# Nanobody edits against a Cellvibrionales histidine phosphatase family protein

Target sequence: MQDLMKQKLRNTYFAMRHGQSEANVAGIIASDPAIGCQQYGLTETGKQQVSTSVQNSSDLGNGVRIMSSDFLRTKETAEIVHSVLKAQNPVQYTKELRERFFGDLNGQSDQHYQDVWNLDQQNADHREYDVESANQVVVRASALIQQLEKQFTNEVFLLVAHGDVLQLLQTWFQNVPASQHRELPHLSTAEIRCLNN

Starting nanobody: QVQLVETGGGLVQAGGSLRLSCAASGNTSGIEILGWYRQAPGKQRELVAAISTDGYAVYADSVQGRFTISRDNAKNAVYLQMNSLTPEDTAVYFCNARVKRGDDDDLHDQYWGQGTQVTVSS

Folding the sequences together gives this model.
Amino acid sequence: MQDLMKQKLRNTYFAMRHGQSEANVAGIIASDPAIGCQQYGLTETGKQQVSTSVQNSSDLGNGVRIMSSDFLRTKETAEIVHSVLKAQNPVQYTKELRERFFGDLNGQSDQHYQDVWNLDQQNADHREYDVESANQVVVRASALIQQLEKQFTNEVFLLVAHGDVLQLLQTWFQNVPASQHRELPHLSTAEIRCLNN
Amino acid sequence: QVQLVETGGGLVQAGGSLRLSCAASGNTSGIEILGWYRQAPGKQRELVAAISTDGYAVYADSVQGRFTISRDNAKNAVYLQMNSLTPEDTAVYFCNARVKRGDDDDLHDQYWGQGTQVTVSS
């Protein structure tokens, strides 16, 4: 059954990828919540990236509703955004925006992302290396959007999350298969992007 | 292409110090992260330390507080000061450069030096 709700969304959604993290500098995959919720926070560069990005945004004001992954790097990103915008609403944390789980590849070189992405293109349901499939990520991330659509109208949401989960969420907004997520424009660290325009 | 040349390895007694140096040459304009990895015989290569263009450093737990990475962006050089060395630090140490590929900050080309041997005697 087709979900027509994403074609007539009542709210505005912006994505924000966390700023540069200690995992980015180390060049490792940090997608295990048991570690990522406690470790690999933002670098000083990452904190500056986040401050600059939100200060340069003309689309976000103090009425924004911030939804964030509960990883340390996204928590730190969201709190900086909240402070800079003087947001009226507290940050809401959700597991639905967590980074894609990369299974056996956690703690290994980020060169292995390419191996997973190549397989995604062939089969968005694959779980090679015990990864969370691309389609599983789309299901949980879009479930958050559907929940927000039921509860709110005419609100502006900022979704603070990670590279793969946001890339995959873009496929849902654009109504394209999850297997095509690497064909969509890359989201840089601390970049803010409107999802439903 | 980026070429990396390590210097400074050698034999040192436990408790001693060494300073490794690595110079990058060639097409260095895109270097984002410089780092040091090490590989002991029969083990996999592991990260020792990495440092961003802005000077933010990360360290493996096993070397935290004993090793210091630094970089000189004008010279495209990276350094590793190794203090309080133990025999477990014995390895070939490799310089590494990660170069951003285009606009995608999740895609890097990696370049490696030839390695320099560090041997810590007890």
């Amino acid at each position: 059954m087709q979900d027509l709700m994403k074609q007539k969304l009542r709210n505005t959604y912006f994505a924000m990828r966390h700023g540069q993290s200690e995992a980015n500098v180390a060049g490792i995959i940090a997608s295990d919540p048991a570690i990522g919720c406690q470790q690999y926070g933002l670098t000083e560069t990452g904190k500056q990236q986040v401050s600059t990005s939100v200060q340069n945004s003309s689309d976000l004001g103090n009425g924004v509703r911030i939804m964030s992954s509960d990883f340390l790097r996204t928590k730190e990103t969201a709190e900086i955004v909240h402070s800079v915008l003087k947001a009226q609403n507290p940050v809401q944390y959700t597991k639905e925006l967590r980074e894609r789980f990369f299974g056996d590849l956690n703690g290994q070189s980020d060169q292995h992302y390419q191996d997973v992405w190549n397989l995604d293109q062939q089969n968005a349901d694959h779980r090679e290396y015990d990864v969370e499939s691309a389609n599983q990520v789309v299901v949980r991330a879009s479930a958050l959007i559907q929940q927000l659509e039921k509860q709110f109208t005419n609100e502006v949401f900022l979704l603070v999350a990670h590279g793969d989960v946001l890339q995959l969420l873009q496929t849902w907004f654009q109504n394209v298969p999850a297997s095509q997520h690497r064909e969509l424009p890359h989201l840089s660290t601390a970049e803010i992007r409107c999802l439903n325009n | 292409q980026v070429q990396l040349v390590e210097t400074g390895g050698g034999l040192v007694q436990a408790g001693g110090s060494l300073r490794l140096s690595c110079a990058a040459s060639g097409n260095t304009s895109g270097i984002e992260i410089l780092g040091w990895y090490r590989q002991a015989p029969g083990k996999q290569r592991e990260l020792v330390a990495a440092i961003s263009t802005d000077g933010y450093a990360v360290y493996a737990d096993s070397v935290q507080g004993r090793f210091t990475i630094s970089r000189d962006n004008a010279k495209n050089a990276v350094y590793l000061q190794m203090n309080s060395l133990t025999p477990e630090d014995t390895a070939v140490y490799f310089c590494n450069a990660r170069v951003k590929r285009g606009d995608d900050d999740d895609l890097h080309d990696q370049y490696w030096g030839q390695g320099t041997q560090v041997t810590v005697s007890s």

The target is a histidine phosphatase family protein from Cellvibrionales, possibly a single domain of it. The site includes its helical residues Glu22, Asn24, Val25, Ala26, Thr45, Gln111, Gln114, Trp117 and Arg182, strand residue Arg17, and loop residues Gln20, Thr43 and His186 to Ser188. Numbering is sequential along each chain, without an antibody scheme.

All structures and binding outcomes here are computed, and none has been tested experimentally. Each candidate edits the binder and is compared with the working design, the best so far, which is initially the starting nanobody.

## p.Tyr56Arg

The CDR2 edit p.Tyr56Arg is predicted to destabilize the complex severely. Binder Tyr56 hydrogen-bonds to target Glu22 and rests against both it and Thr43. Arginine could in principle pair with the glutamate, but no reliable binding arrangement emerges, leaving the cause unclear. The edit is dropped.

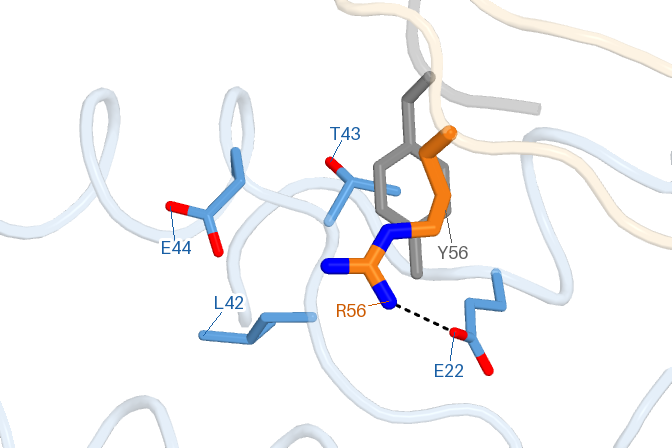
p.Tyr56Arg beside target Glu22 and Thr43, with the old side chain gray, the new one orange and target residues blue. Dashes in these pictures mark polar contacts in a single prediction; the description keeps to bonds found in a majority of the models.

## p.Ile33Leu, p.Asp105Pro and p.Gln110Leu

Predicted affinity falls with p.Ile33Leu in CDR1 plus p.Asp105Pro and p.Gln110Leu in CDR3. The leucines keep their predecessors' contacts with target Val25 and Gln111, respectively. Proline touches target His186 and Ser188 but forfeits the aspartate's salt bridge to Arg17 and hydrogen bonds to His186 and Thr189. That polar loss may matter, although no edit is isolated. None is kept.

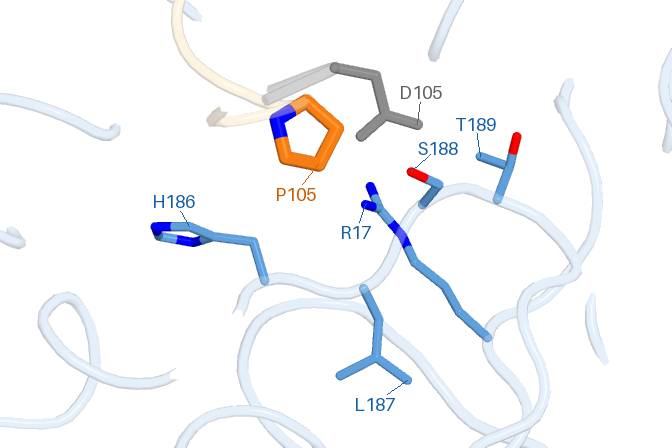
p.Asp105Pro with target Arg17, His186, Ser188 and Thr189.

## p.Ala50Val, p.Asp104His and p.Leu107Pro

Combining p.Ala50Val in CDR2 with p.Asp104His and p.Leu107Pro in CDR3 is expected to hurt badly. Binder Val50 and Pro107 still meet target Val25 and Trp117, respectively. Histidine stays against target His186 but loses the aspartate's hydrogen bond to it and salt bridge to Arg182. Binder framework residue Leu47 also leaves target Ala26. The cost cannot be divided among the edits, and all are discarded.

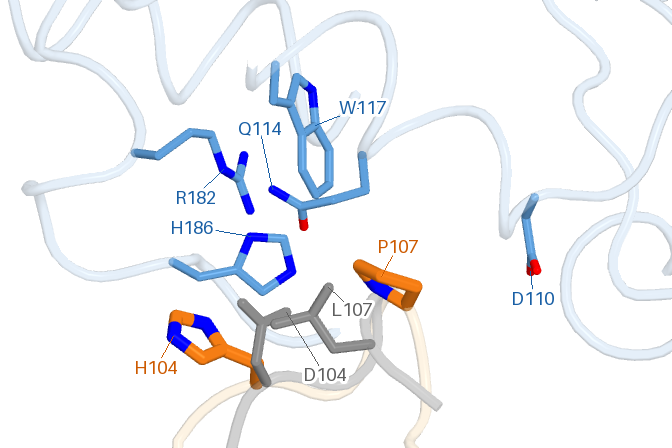
p.Asp104His and p.Leu107Pro with target Trp117, Arg182 and His186.

## p.Tyr56Thr

The edit p.Tyr56Thr is predicted to boost binding. Threonine gives up target Glu22 but keeps Thr43. Binder Glu32 gains a hydrogen bond to target Gln20, and binder Ser52 settles against target Val25, although binder Leu107 loses target Trp117. A smaller side chain may let CDR1 and CDR2 seat better. This candidate becomes the working design.

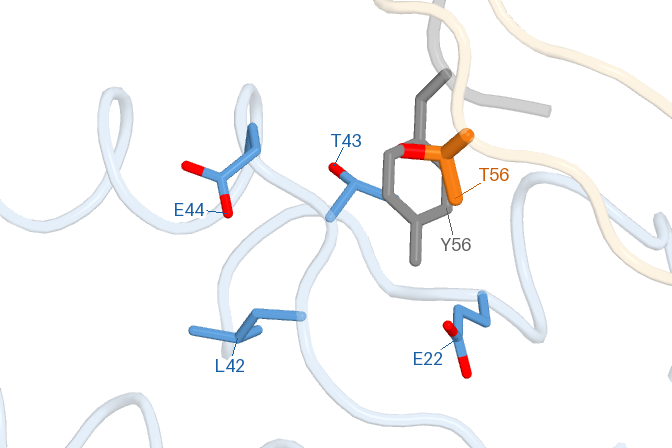
p.Tyr56Thr with target Glu22 and Thr43.

## p.Asp106Ser

With p.Asp106Ser in CDR3, the nanobody is expected to be a weaker binder. Aspartate forms a salt bridge with target Arg17, whereas the short, neutral serine only grazes Arg17, Tyr113 and Trp117. Binder Leu107 regains target Trp117, apparently too little to offset the lost charge pair. Aspartate stays.

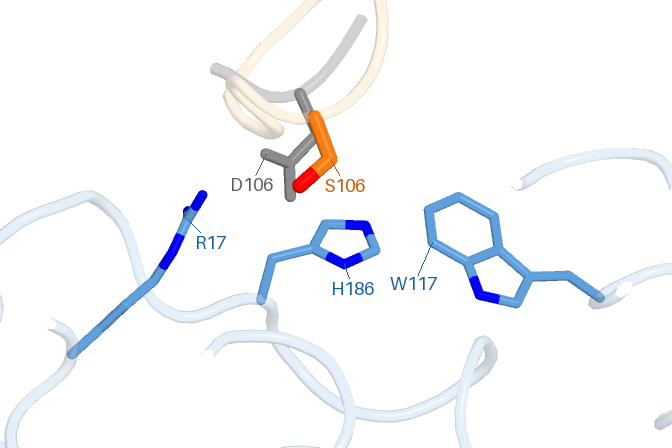
p.Asp106Ser with target Arg17 and Trp117.

## p.Thr56Val

The edit p.Thr56Val is predicted to diminish binding. Valine resembles threonine in shape and still contacts target Thr43, but it has no hydroxyl. The recently gained contacts of binder Glu32 and Ser52 disappear, as does the hydrogen bond from binder Asp54 to the target Thr45 backbone. This suggests that polarity matters here as well as size, and threonine is retained.

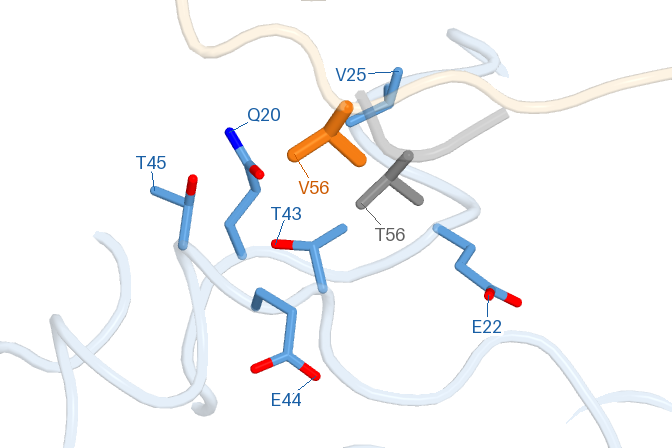
p.Thr56Val with target Gln20, Val25, Thr43 and Thr45.

## p.Asp104Gln

Predicted affinity is essentially unchanged by p.Asp104Gln. Glutamine remains against target His186 but loses both the hydrogen bond to it and the salt bridge to Arg182. Those bonds seem to add little net benefit, perhaps because water competes for them. The working design stands.

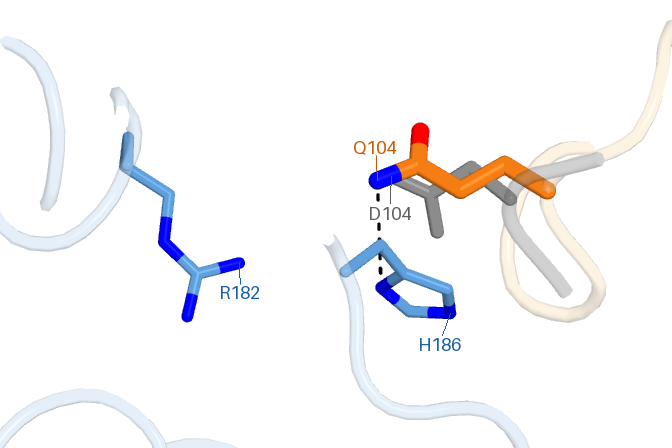
p.Asp104Gln with target Arg182 and His186.

## p.Asp104Asn

The edit p.Asp104Asn is expected to make no real difference. Asparagine preserves the close contact and hydrogen bond with target His186, while the Arg182 salt bridge goes. Both amides thus suggest that the charge at binder position 104 is dispensable. With nothing gained, aspartate remains.

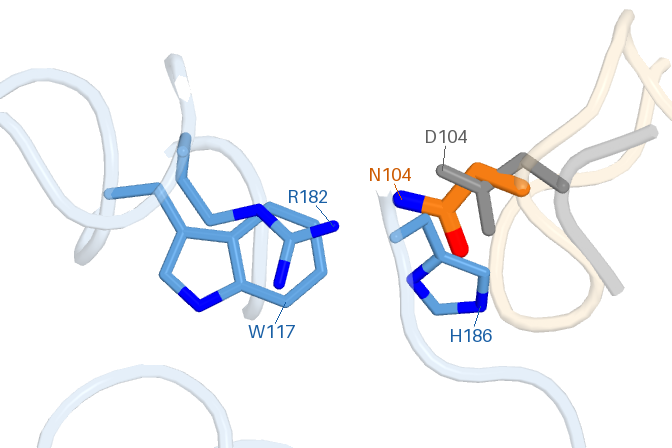
p.Asp104Asn with target Arg182 and His186.

## p.Asp54Asn, p.Asp103Tyr and p.Asp106Asn

Together, p.Asp54Asn in CDR2 and p.Asp103Tyr and p.Asp106Asn in CDR3 are predicted to destabilize the complex greatly. Beforehand, binder Asp54 hydrogen-bonds to target Thr45, binder Asp103 brushes target His186, and binder Asp106 pairs with target Arg17. The candidate cannot be placed dependably on the target. Removing so much negative charge may contribute, but the edits cannot be separated. All are dropped.

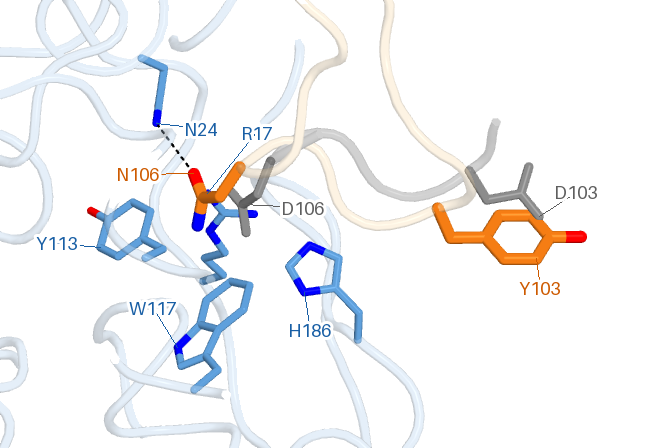
p.Asp106Asn and p.Asp103Tyr with target Arg17, Trp117 and His186.

## p.Glu32Arg

Predicted affinity falls sharply with p.Glu32Arg in CDR1. Glutamate hydrogen-bonds to target Gln20, whereas arginine finds no lasting partner. Binder Arg98 also loses its hydrogen bond to the target Asn24 backbone, so the longer, oppositely charged side chain may disturb its surroundings. Glutamate is kept.

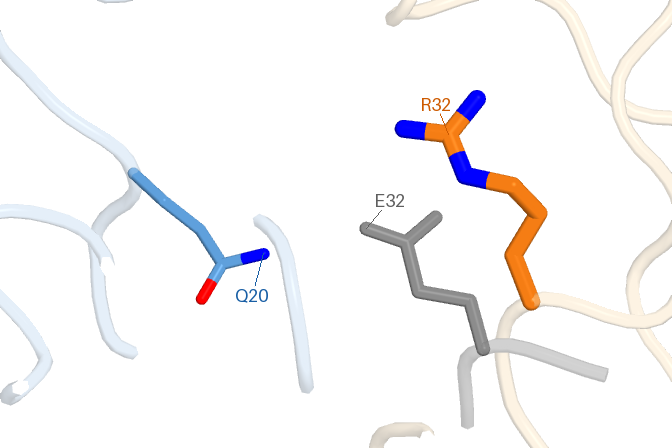
p.Glu32Arg with target Gln20.

## p.Thr56Trp, p.Asp103Asn and p.Asp106Gly

A candidate carrying p.Thr56Trp, p.Asp103Asn and p.Asp106Gly is expected to be a much weaker binder. The edits put a bulky ring where threonine meets target Thr43, neutralize a residue that skims target His186, and remove the partner of target Arg17. No trustworthy arrangement results, so crowding and charge loss remain only possible explanations. The set is discarded.

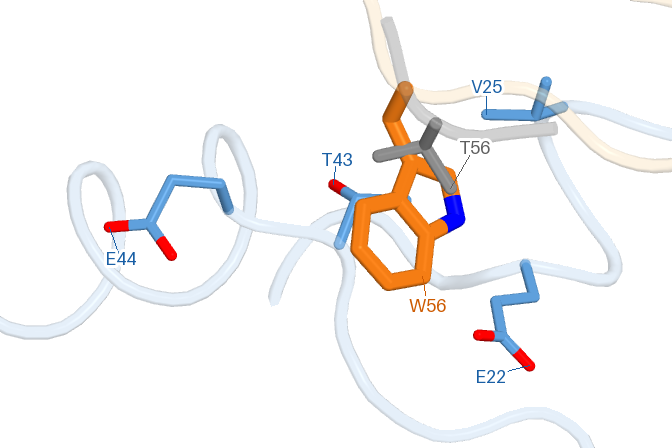
p.Thr56Trp with target Glu22, Val25 and Thr43.

## p.Asp106Asn

On its own, p.Asp106Asn is expected to hurt. Asparagine is about the size of aspartate and hydrogen-bonds to target Arg17, but it cannot form the salt bridge. Taken with the serine result, this points to negative charge as the useful property at binder position 106. Aspartate again stays.

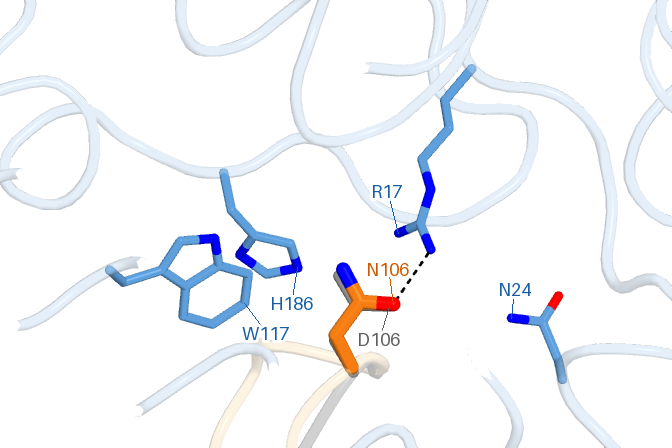
p.Asp106Asn with target Arg17 and His186.

## p.Ile33Tyr, p.Thr56Ser and p.Asp105Asn

The combination of p.Ile33Tyr, p.Thr56Ser and p.Asp105Asn is predicted to stabilize the complex substantially. Tyrosine extends the contact at target Val25 to Asn24. Serine keeps target Thr43 and adds hydrogen bonds to the Thr45 side chain and backbone. Asparagine trades the bonds to target Arg17, His186 and Thr189 for hydrogen bonds to Ser188 and the Leu187 backbone, lying against both residues.

Elsewhere, binder Leu107 gains target Gln114 and Trp117, while binder Glu32 loses its bond to target Gln20, which is evidently not essential. Broader packing and well-placed neutral polar groups may explain the gain, but no single edit can be credited. All three enter the working design.

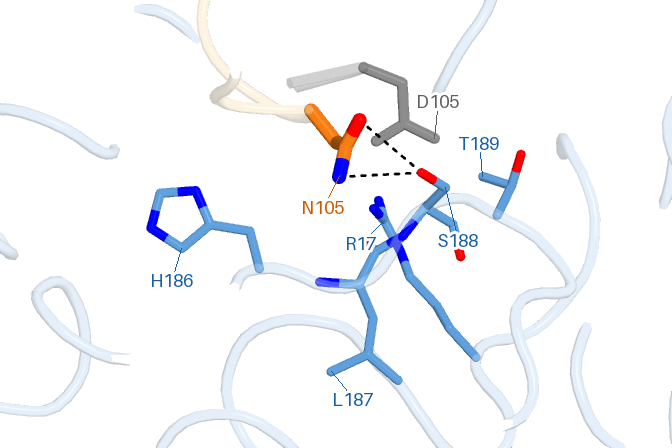
p.Asp105Asn with target Arg17, His186, Leu187, Ser188 and Thr189.

## p.Ser52Thr, p.Ser56Ala and p.Leu107Phe

Introducing p.Ser52Thr and p.Ser56Ala in CDR2 with p.Leu107Phe in CDR3 is predicted to diminish binding markedly. Threonine firms up a marginal contact with target Val25, but alanine loses target Thr43 and the hydrogen bonds to Thr45. Phenylalanine keeps target Trp117 and loses Gln114, and binder Tyr33 leaves target Asn24. The missing hydroxyl at binder position 56 is a plausible but untested cause. None is adopted.

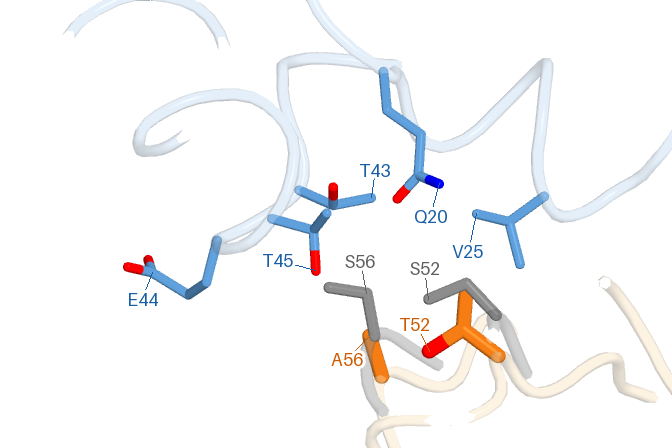
p.Ser56Ala and p.Ser52Thr with target Val25, Thr43 and Thr45.

## p.Tyr33Trp

Predicted affinity falls steeply with p.Tyr33Trp. Tyrosine fits against target Asn24 and Val25, whereas the tryptophan candidate has no well-defined placement. The larger ring may not fit, though there are no contacts to confirm this. Tyrosine is retained.

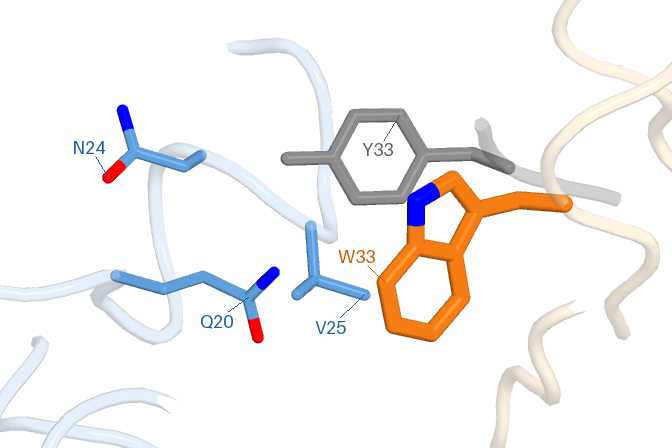
p.Tyr33Trp with target Asn24 and Val25.

## p.Tyr33Asn, p.Val58Ile and p.Leu107Val

Together, p.Tyr33Asn, p.Val58Ile and p.Leu107Val are expected to hurt considerably. They remove the ring beside target Asn24 and Val25, enlarge the CDR2 residue touching target Glu22, Val25 and Ala26, and shorten the one reaching target Gln114 and Trp117. The modelled complex is too uncertain to show which change matters. The working design is unchanged.

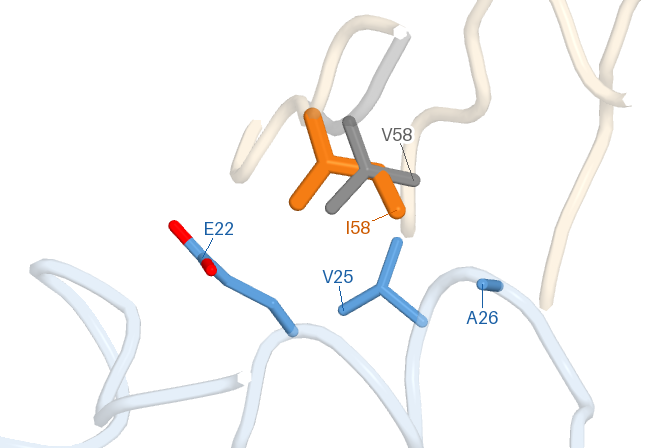
p.Val58Ile with target Glu22, Val25 and Ala26.

## The final design

The best design carries p.Ile33Tyr, p.Tyr56Ser (by way of threonine) and p.Asp105Asn relative to the start. It is expected to be a much stronger binder, and its interface is modelled with confidence.

Final sequence: QVQLVETGGGLVQAGGSLRLSCAASGNTSGIEYLGWYRQAPGKQRELVAAISTDGSAVYADSVQGRFTISRDNAKNAVYLQMNSLTPEDTAVYFCNARVKRGDDNDLHDQYWGQGTQVTVSS

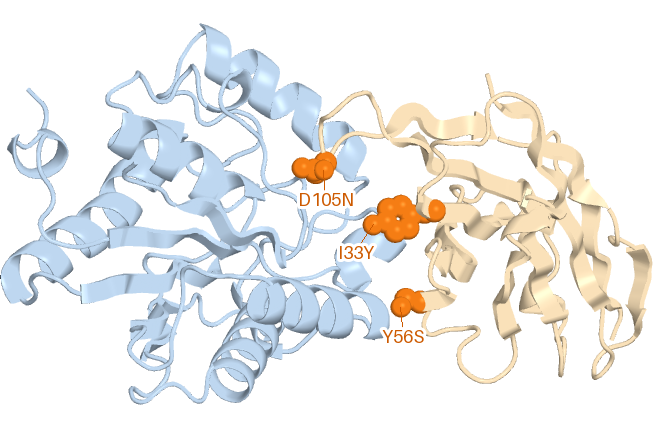
The whole final complex, with the target pale blue, the binder pale orange and side chains that differ from the start as orange spheres.

## What the target wants from a binder

The predictions favor a snug surface around target Asn24, Val25 and Ala26, supplied by binder Tyr33, Leu47, Ala50 and Val58, with binder Arg98 hydrogen-bonding to the target backbone. Beside target Thr43 and Thr45, they favor a small hydroxyl-bearing residue at binder position 56, next to Asp54.

In CDR3, the clearest preference is for a negative charge at binder position 106, facing target Arg17. Binder position 104 tolerates neutral amides. The best design also places Asn105 against target Leu187 and Ser188, Leu107 against target Gln114 and Trp117, and its Gln110 against target Gln111, although these choices are not tested singly.

The predictions argue against arginine at binder positions 32 and 56, valine at 56, tryptophan at 33, and neutralizing Asp106.